Recognition of an ArnR1-like winged helix-turn-helix protein by an antibody Fv

The target was an ArnR1-like winged helix-turn-helix domain-containing protein from a Nitrososphaeria archaeon: MGRRGKIEIYMDILESALDGKGATNLSYRASLSYVQFQKSLEKLLDRGLLKIDDKTKLYKTTEHGRKLLKHWKKMERILGA

The starting antibody Fv was: VH: QVQLQQPGTELVKPGASVKLSCKASGYTFTSASYHWVKQRPGQGLEWIGHISPKYLIINYNEKFKRMATLTVDKSSSTAYMQLSSLTSEDSAVYYCARLKISDDIYEAYWGQGTSVTVSS VL: EIQMTQTTSSLSASLGDRVTISCRASQDIDGNLNWYQQKPDGTVKLLIYYTSKLHSGVPSRFSGSGSGTDYSLTISNLEQEDIATYFCQQDYSLPFTFGGGTKLEIK

Here is the predicted structure of the unmutated complex.
Amino acid sequence: MGRRGKIEIYMDILESALDGKGATNLSYRASLSYVQFQKSLEKLLDRGLLKIDDKTKLYKTTEHGRKLLKHWKKMERILGA
Amino acid sequence: QVQLQQPGTELVKPGASVKLSCKASGYTFTSASYHWVKQRPGQGLEWIGHISPKYLIINYNEKFKRMATLTVDKSSSTAYMQLSSLTSEDSAVYYCARLKISDDIYEAYWGQGTSVTVSS
Amino acid sequence: EIQMTQTTSSLSASLGDRVTISCRASQDIDGNLNWYQQKPDGTVKLLIYYTSKLHSGVPSRFSGSGSGTDYSLTISNLEQEDIATYFCQQDYSLPFTFGGGTKLEIK
């Protein structure tokens, strides 16, 4: 199995978090080691693509993240990836 | 120089709570995650949980979830772990550790540990 | 949760020796294996992360190898300061878990 690039990893996390997910569920669905998941998670939070509700601790893709994911999927469809 | 300061000893009575501190210096507090590890005398290491101060990302080992609470105080660069309802099984050394993982770097530095004794 | 096993709990060797400490994970951890050293005074230091990468300031006589479920730490040219207990630890999935430790003594 080939390795995903960083951008593919980010998009997988953003897609998984569209409906809100807890940390454990999100890392499992992203198919990452926890260490790599933690790195990616903080990058997405820093860039405002993902947010966390302090009370529920659920991670949810932001509007900015939804737009980026939409463009990424369109690019993949067009290029046949 | 990276340093984590922990008090050396805490003596507590059964059923009480204790709040252990881990003061960080020599780097930016919010750039890393803080982990807590238990070691009973003559035994191995058990991971309790971690807290990342920037976004307050917290995860617990299920074994400790009911008795441990992790917090941070960004203004004092201090991570805390509160242990509640202590029994003799909780007598141990409790380490805090700072993990920073960025790019191709993996850094881990440990405090000296706090020896907690729970005695009747 | 992933169990980490170090079957050798105690090991004696002479100064200058080459020793190998083994660690086995209960499932494939994709190289997400670290080695820690705990000195007799309780001081804990990271030696190796991600199977084989040396942590900053660690002497090159320490090396790590392995894949899948089987990993090892090798110490060449043992020195007096290497008296310690060595723990493997996986950071592949939560909760993070440690092996039971291997205590190294110098004859």

The site centred on a helical stretch of the target, from Tyr34 to Asp46. Target Tyr34 hydrogen-bonded to heavy-chain His50 and Asn59, lay against light-chain Leu94 and Phe96, and paired its backbone with that of light-chain Tyr92. Heavy-chain Ile101 covered target Val35 and Lys39, while heavy-chain Lys54 and Tyr55 engaged target Asp46.

Numbering is sequential along each chain, not by an antibody scheme. All structures and binding effects described here were computed, not measured.

Mutant 1. Given heavy-chain H50Y/S52R/L56V/I57T, the mutant was expected to fall far short of the baseline, the best design so far, in binding the target. Heavy-chain His50 had hydrogen-bonded to target Tyr34, while the other three residues made only glancing contacts. No reliable pose emerged, so the loss could not be traced to one edit.

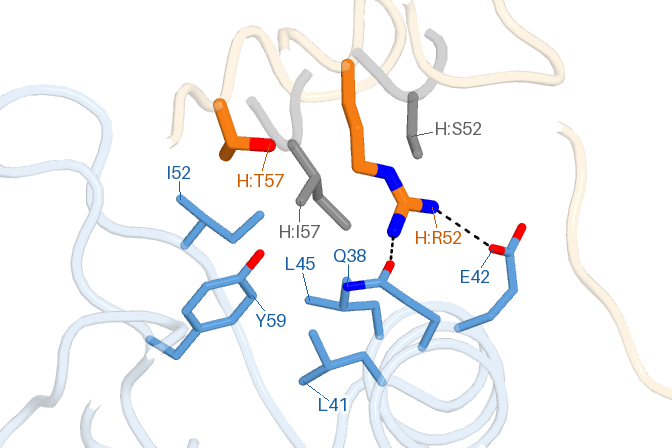
Heavy-chain S52R/I57T near target Gln38, Glu42 and Tyr59, with old side chains gray, new ones orange and target residues blue. Each close-up shows one of several predicted models, with close polar atoms joined by dashes; some don't hold up in repeat predictions, and the text doesn't count them.

Mutant 2. When introduced into the starting design, light-chain N32S was predicted to impair binding. The asparagine had only grazed target Ser33, and the mutant could not be placed with confidence, so the contacts left the decline unexplained.

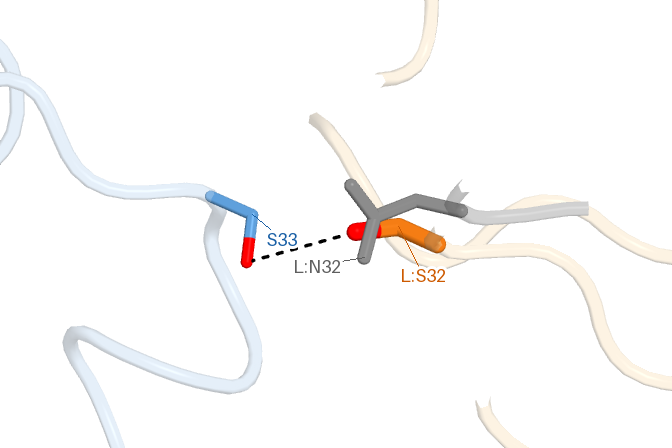
Light-chain N32S beside target Ser33.

Mutant 3. The model suggested that heavy-chain I57L left affinity lower than before. The isoleucine had lightly touched target Gln38, Leu41, Glu42, Leu45 and Tyr59. Leucine has the same size but branches farther from the backbone, so shape may have mattered, although the new pose was uncertain.

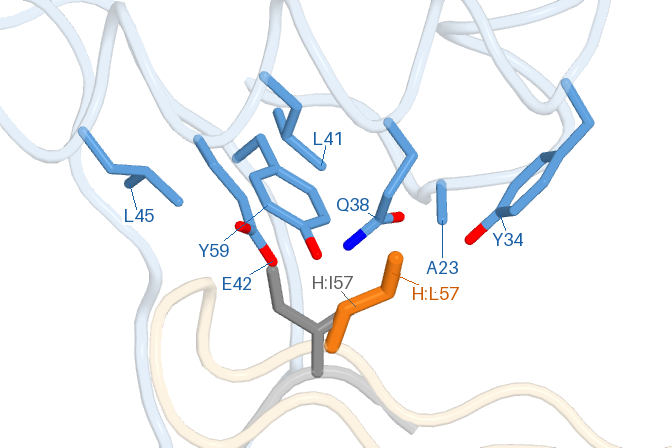
Heavy-chain I57L, laid onto the earlier pose, near target Gln38, Leu41 and Tyr59.

Mutant 4. With heavy-chain Y55L, the mutant was expected to surpass the baseline in binding. The tyrosine had rested on target Leu45 and Asp46, hydrogen-bonding to the latter's side chain and backbone. In a shifted pose, leucine lay against target Gln38 and Glu42 and made a backbone hydrogen bond to target Tyr59. Heavy-chain Lys54 gained a salt bridge to target Glu42, and heavy-chain Leu56 reached target Ile52. The smaller side chain apparently allowed a seating of the loop worth more than the lost bonds. The edit was carried forward.

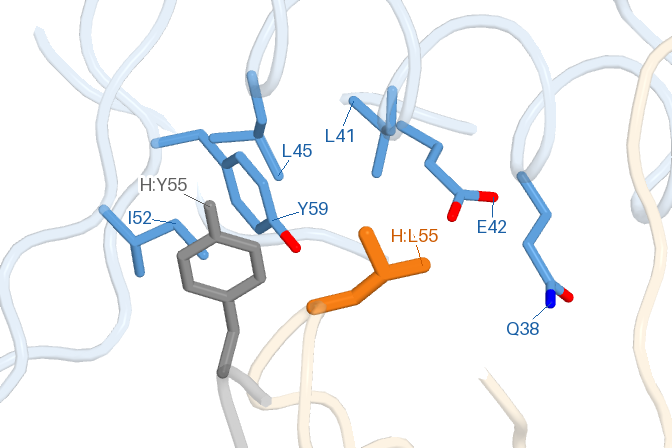
Heavy-chain Y55L near target Gln38, Glu42 and Tyr59, with the old binder laid onto the new pose.

Mutant 5. Introduced together, heavy-chain K54R and light-chain L94P improved predicted binding. Arginine kept the salt bridge to target Asp46 but not that to Glu42, and proline, like leucine, lay against target Tyr34. Heavy-chain His50 and Asn59 lost their hydrogen bonds to that tyrosine. The contacts did not explain the gain, though proline may have stiffened its loop. Both edits entered the baseline.

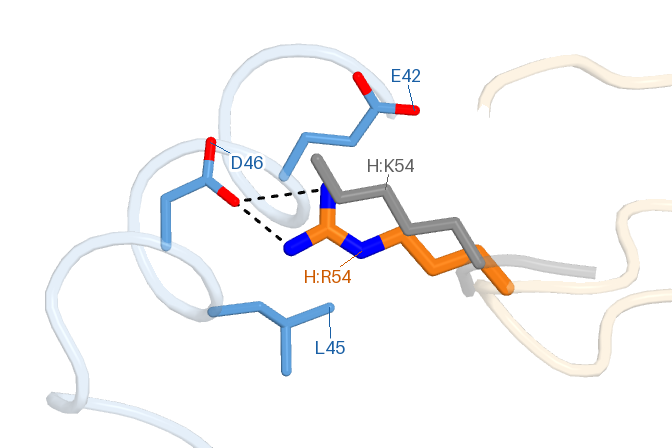
Heavy-chain K54R beside target Glu42, Leu45 and Asp46.

Mutant 6. Modelling suggested that heavy-chain R54G with light-chain Y50F/Y92N/S93G left affinity far lower. Glycine at heavy-chain 54 gave up the salt bridge to target Asp46. Light-chain Asn92 kept the backbone bond to target Tyr34 but lost the ring's packing against target Ser33. Either loss could have contributed; the other two positions made little or no contact.

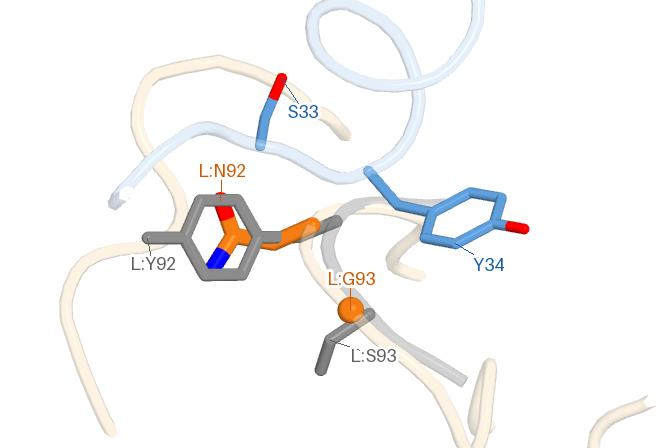
Light-chain Y92N/S93G beside target Ser33 and Tyr34.

Mutant 7. Given heavy-chain N59S/I101L, the mutant was expected to bind less well than the baseline. Serine, like the asparagine in this baseline, only skimmed target Tyr34. Leucine extended the isoleucine's contact with target Lys39 to Val35 and Gln38, and heavy-chain Arg54 gained a bridge to target Glu42. These added contacts did not account for the decline.

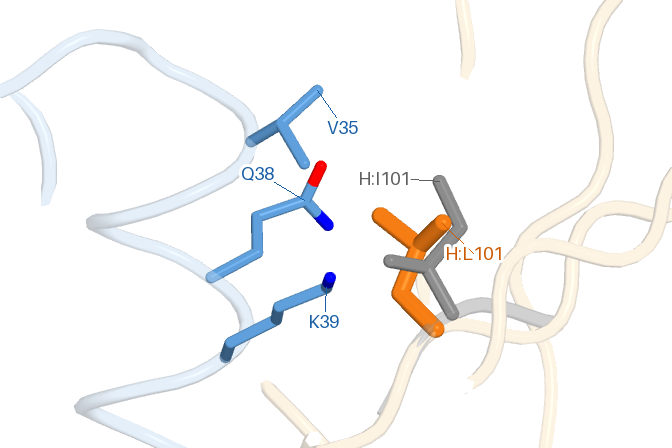
Heavy-chain I101L among target Val35, Gln38 and Lys39.

Mutant 8. In this binder, heavy-chain R54L/I57T with light-chain Y50L/P94G severely impaired predicted binding. The edits replaced the arginine paired with target Asp46, the isoleucine against target Ala23 and the proline against target Tyr34. Lost charge and nonpolar surface were plausible causes, but no dependable pose supported either.

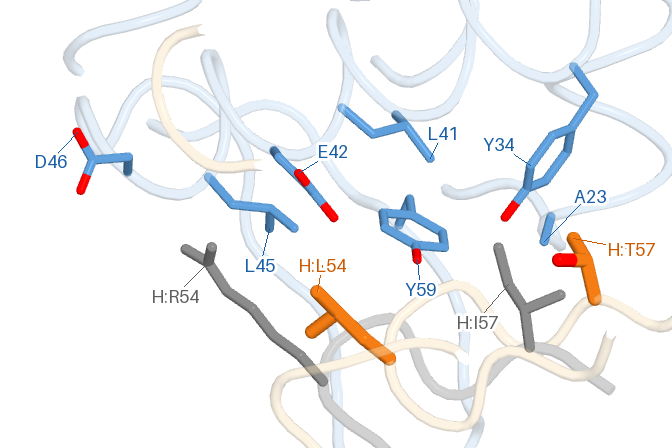
Heavy-chain R54L/I57T near target Ala23, Tyr34 and Asp46.

Mutant 9. The model suggested that heavy-chain F29Y/K100E/I101L/E107K left affinity higher than before. Heavy-chain Glu100 made a new hydrogen bond to target Lys39, through backbone rather than by charge pairing, and packing at heavy-chain 101 moved from target Lys39 to Gln38 and Glu42. The other two edited positions made no steady contact. Heavy-chain Ser31 and Arg54 now engaged target Glu42, and heavy-chain Ser52 bonded to target Gln38, although heavy-chain Asp103 lost its bridge to target Lys43. A better fit around the helix seemed likely, but no single edit could be credited. All four were carried forward.

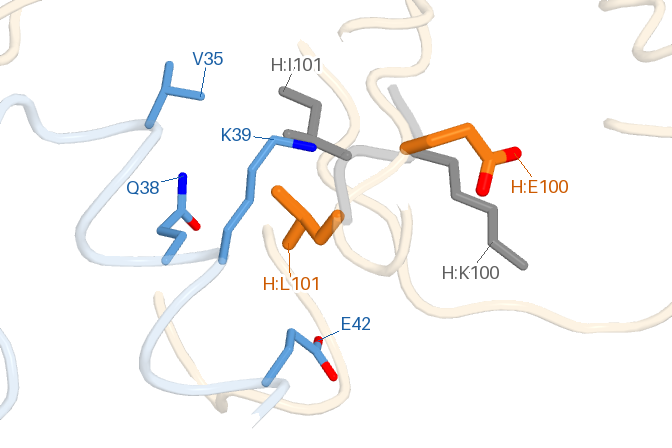
Heavy-chain K100E/I101L beside target Val35, Gln38, Lys39 and Glu42.

Mutant 10. With heavy-chain S52A/R54I/D104F and light-chain Y50M, expected binding fell far below the baseline. The three heavy-chain residues had supplied a hydrogen bond to target Gln38 and salt bridges to target Glu42, Asp46 and Lys6. Their nonpolar replacements could offer none of these, a probable cause, though the pose was unresolved.

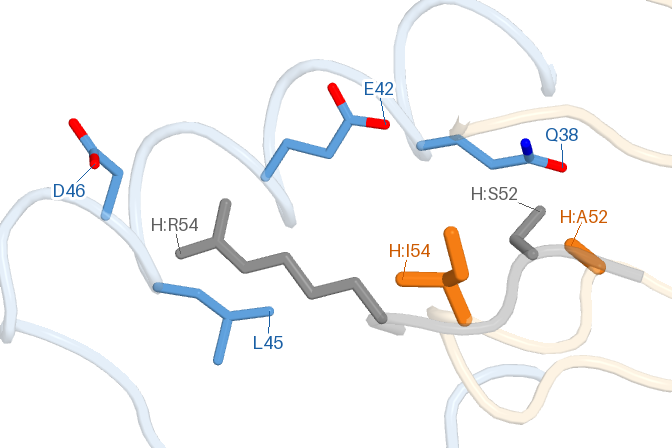
Heavy-chain S52A/R54I near target Gln38, Glu42 and Asp46.

Mutant 11. When introduced into the baseline, heavy-chain L55Y and light-chain P94L were predicted to weaken binding greatly. Tyrosine returned to target Leu45 and Asp46, giving up packing on target Gln38 and Leu41 and the backbone bond to Tyr59. Heavy-chain Arg54 lost its bridge to target Glu42, and heavy-chain Leu56 left target Asp54 and Lys57. Light-chain Leu94 still met target Tyr34, so the contacts pointed toward the heavy-chain edit without isolating it.

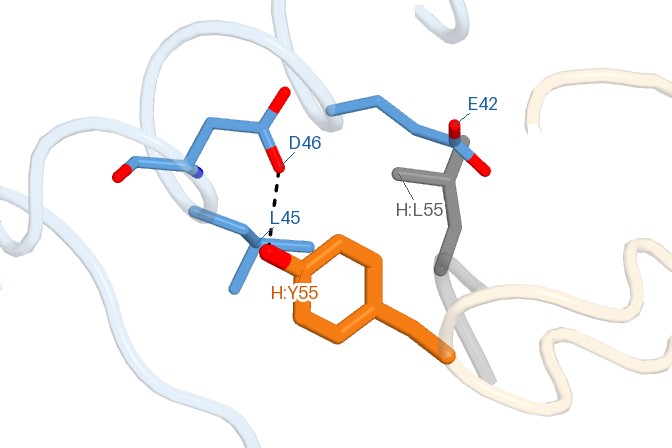
Heavy-chain L55Y near target Glu42, Leu45 and Asp46, with the old binder laid onto the new pose.

Mutant 12. Modelling indicated that heavy-chain R54S with light-chain D30Y lowered affinity. Serine merely brushed target Leu45 and Ile52, whereas arginine had bridged target Glu42 and Asp46. Tyrosine made no lasting contact in place of the aspartate's bridge to target Arg3. Lost charge pairing at either site may have been responsible.

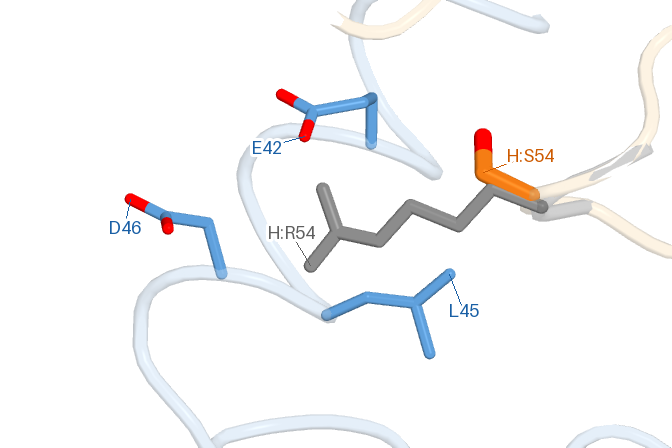
Heavy-chain R54S beside target Glu42, Leu45 and Asp46.

Mutant 13. Given light-chain N32S, the mutant was expected to bind about as well as the baseline. Serine lost the asparagine's hydrogen bond and packing with target Ser33, while heavy-chain Arg54 gained packing against target Glu42. The same edit had hurt the starting design, so its cost apparently depended on the surrounding interface.

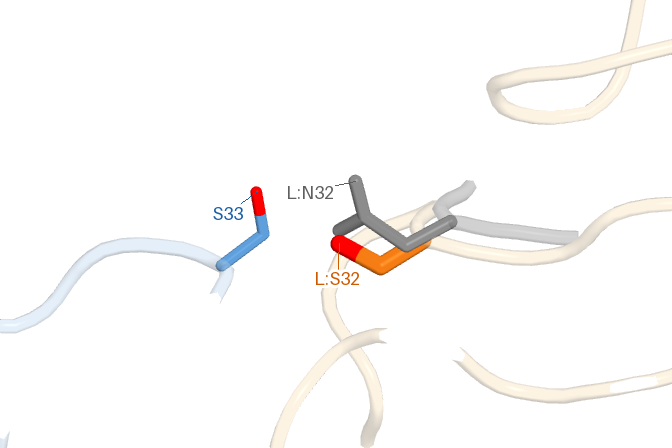
Light-chain N32S next to target Ser33.

Mutant 14. On its own, heavy-chain S52N impaired predicted binding. Serine had hydrogen-bonded to target Gln38, which asparagine scarcely touched. Heavy-chain Leu55 also lost packing on target Leu41, and heavy-chain Leu101 on target Gln38. Polarity alone seemed insufficient, and the larger amide may have unsettled its neighbours.

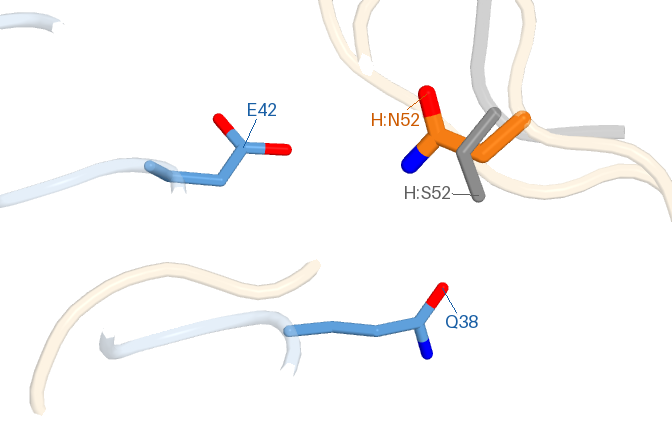
Heavy-chain S52N beside target Gln38 and Glu42.

Mutant 15. The model suggested that heavy-chain L101I with light-chain P94L left affinity lower than before. Isoleucine settled on target Lys39 instead of Gln38 and Glu42, while light-chain 94 stayed against target Tyr34. Heavy-chain Ser52 lost its bond to target Gln38, and heavy-chain Glu100 and Asp103 their backbone bonds to target Lys39. Leucine at heavy-chain 101 may have supported this network, though it had not ensured a gain in mutant 7.

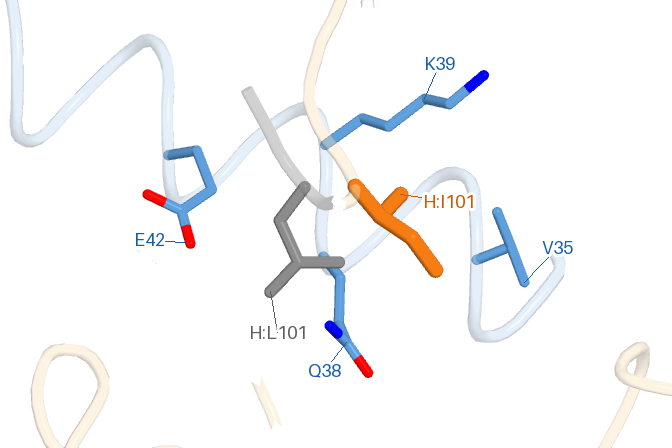
Heavy-chain L101I among target Gln38, Lys39 and Glu42.

Mutant 16. With heavy-chain N59I, the mutant was expected to fall far short of the baseline in binding. Nonpolar packing replaced the hydrogen bond to target Tyr34. Despite some gains elsewhere, heavy-chain Leu101 and Tyr106 lost packing on target Glu42 and Val35, respectively. An amide probably suited the partly polar tyrosine better than a branched hydrocarbon did.

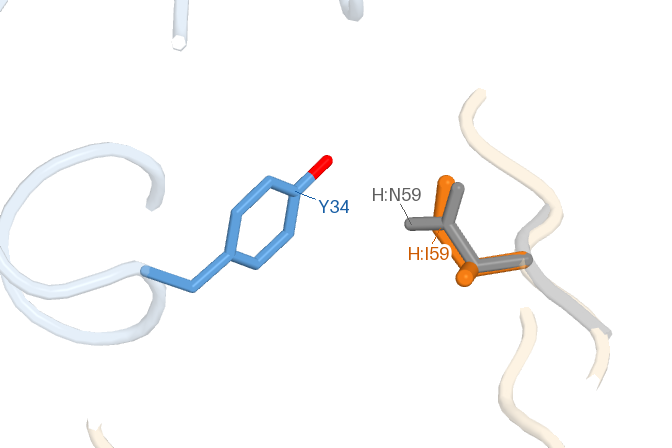
Heavy-chain N59I beside target Tyr34.

Mutant 17. Introduced together, heavy-chain S31K/S52D/L99F and light-chain P94K sharply reduced predicted binding. The serines had hydrogen-bonded to target Glu42 and Gln38, and the leucine and proline had covered target Val35 and Tyr34. Added charge and bulk may have disrupted these close contacts, but no trustworthy pose was obtained.

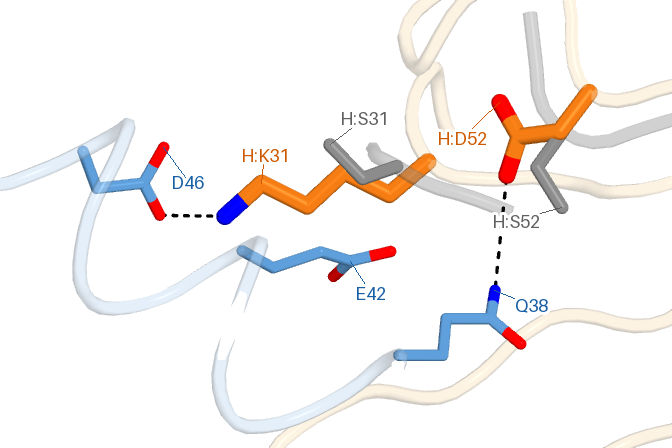
Heavy-chain S31K/S52D near target Gln38, Glu42 and Asp46.

Mutant 18. Modelling suggested that heavy-chain S33F/I57L/L99V with light-chain Y92M left affinity far lower. Phenylalanine pressed against target Gln38, perhaps displacing heavy-chain Ser52 and Leu55, which both lost their hold on it. Heavy-chain Leu57 kept target Ala23 but lost Tyr34, and the shorter valine no longer reached target Val35. Methionine preserved the light-chain contacts with target Ser33 and Tyr34.

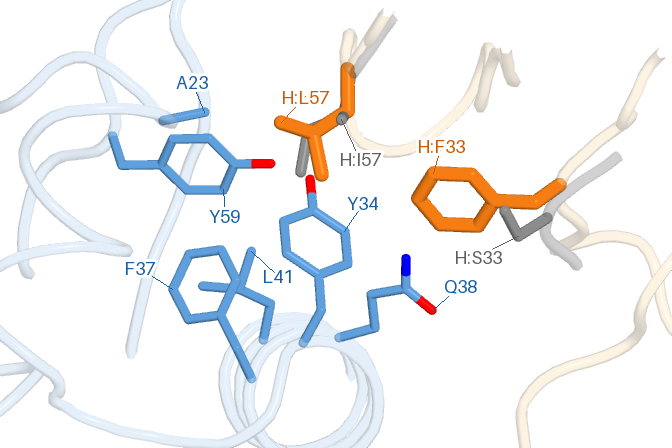
Heavy-chain S33F/I57L near target Ala23, Tyr34 and Gln38.

The best design was mutant 9, predicted to bind far better than the start. It carried heavy-chain F29Y/K54R/Y55L/K100E/I101L/E107K and light-chain L94P: VH: QVQLQQPGTELVKPGASVKLSCKASGYTYTSASYHWVKQRPGQGLEWIGHISPRLLIINYNEKFKRMATLTVDKSSSTAYMQLSSLTSEDSAVYYCARLELSDDIYKAYWGQGTSVTVSS VL: EIQMTQTTSSLSASLGDRVTISCRASQDIDGNLNWYQQKPDGTVKLLIYYTSKLHSGVPSRFSGSGSGTDYSLTISNLEQEDIATYFCQQDYSPPFTFGGGTKLEIK

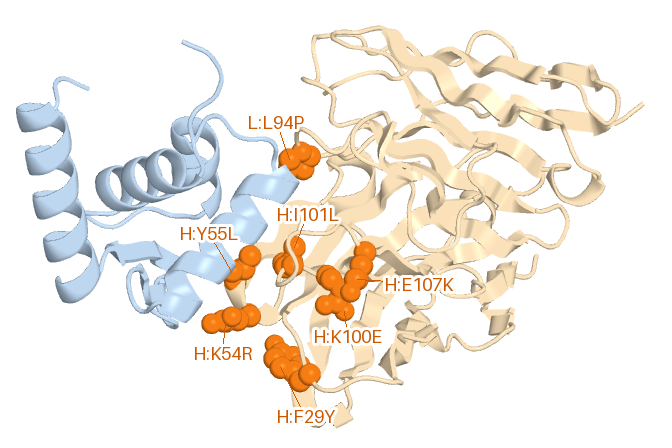
The final complex, with the target pale blue, the binder pale orange and side chains that differ from the start as orange spheres.

The predictions favored a binder that enclosed target Tyr34 and followed the helix through Gln38, Glu42 and Asp46. Around that tyrosine, they favored a hydrogen-bonding amide at heavy-chain 59, isoleucine at heavy-chain 57, packing from light-chain Pro94 and Phe96, and a backbone bond from light-chain 92. Along the helix, they favored a small hydroxyl at heavy-chain 52, a positive charge at heavy-chain 54 and leucine at heavy-chain 55, the only improvement isolated by a single edit.

Support for heavy-chain Arg54, Leu99 and Leu101 and for light-chain Pro94 came only from combined edits, as did that for the acidic light-chain Asp30 and heavy-chain Asp104 opposite target Arg3 and Lys6. The changes to avoid were removing the salt bridges to target Glu42 and Asp46, enlarging heavy-chain 52 or 55, altering the branching at heavy-chain 57, and trading the hydrogen bond at heavy-chain 59 for nonpolar contact.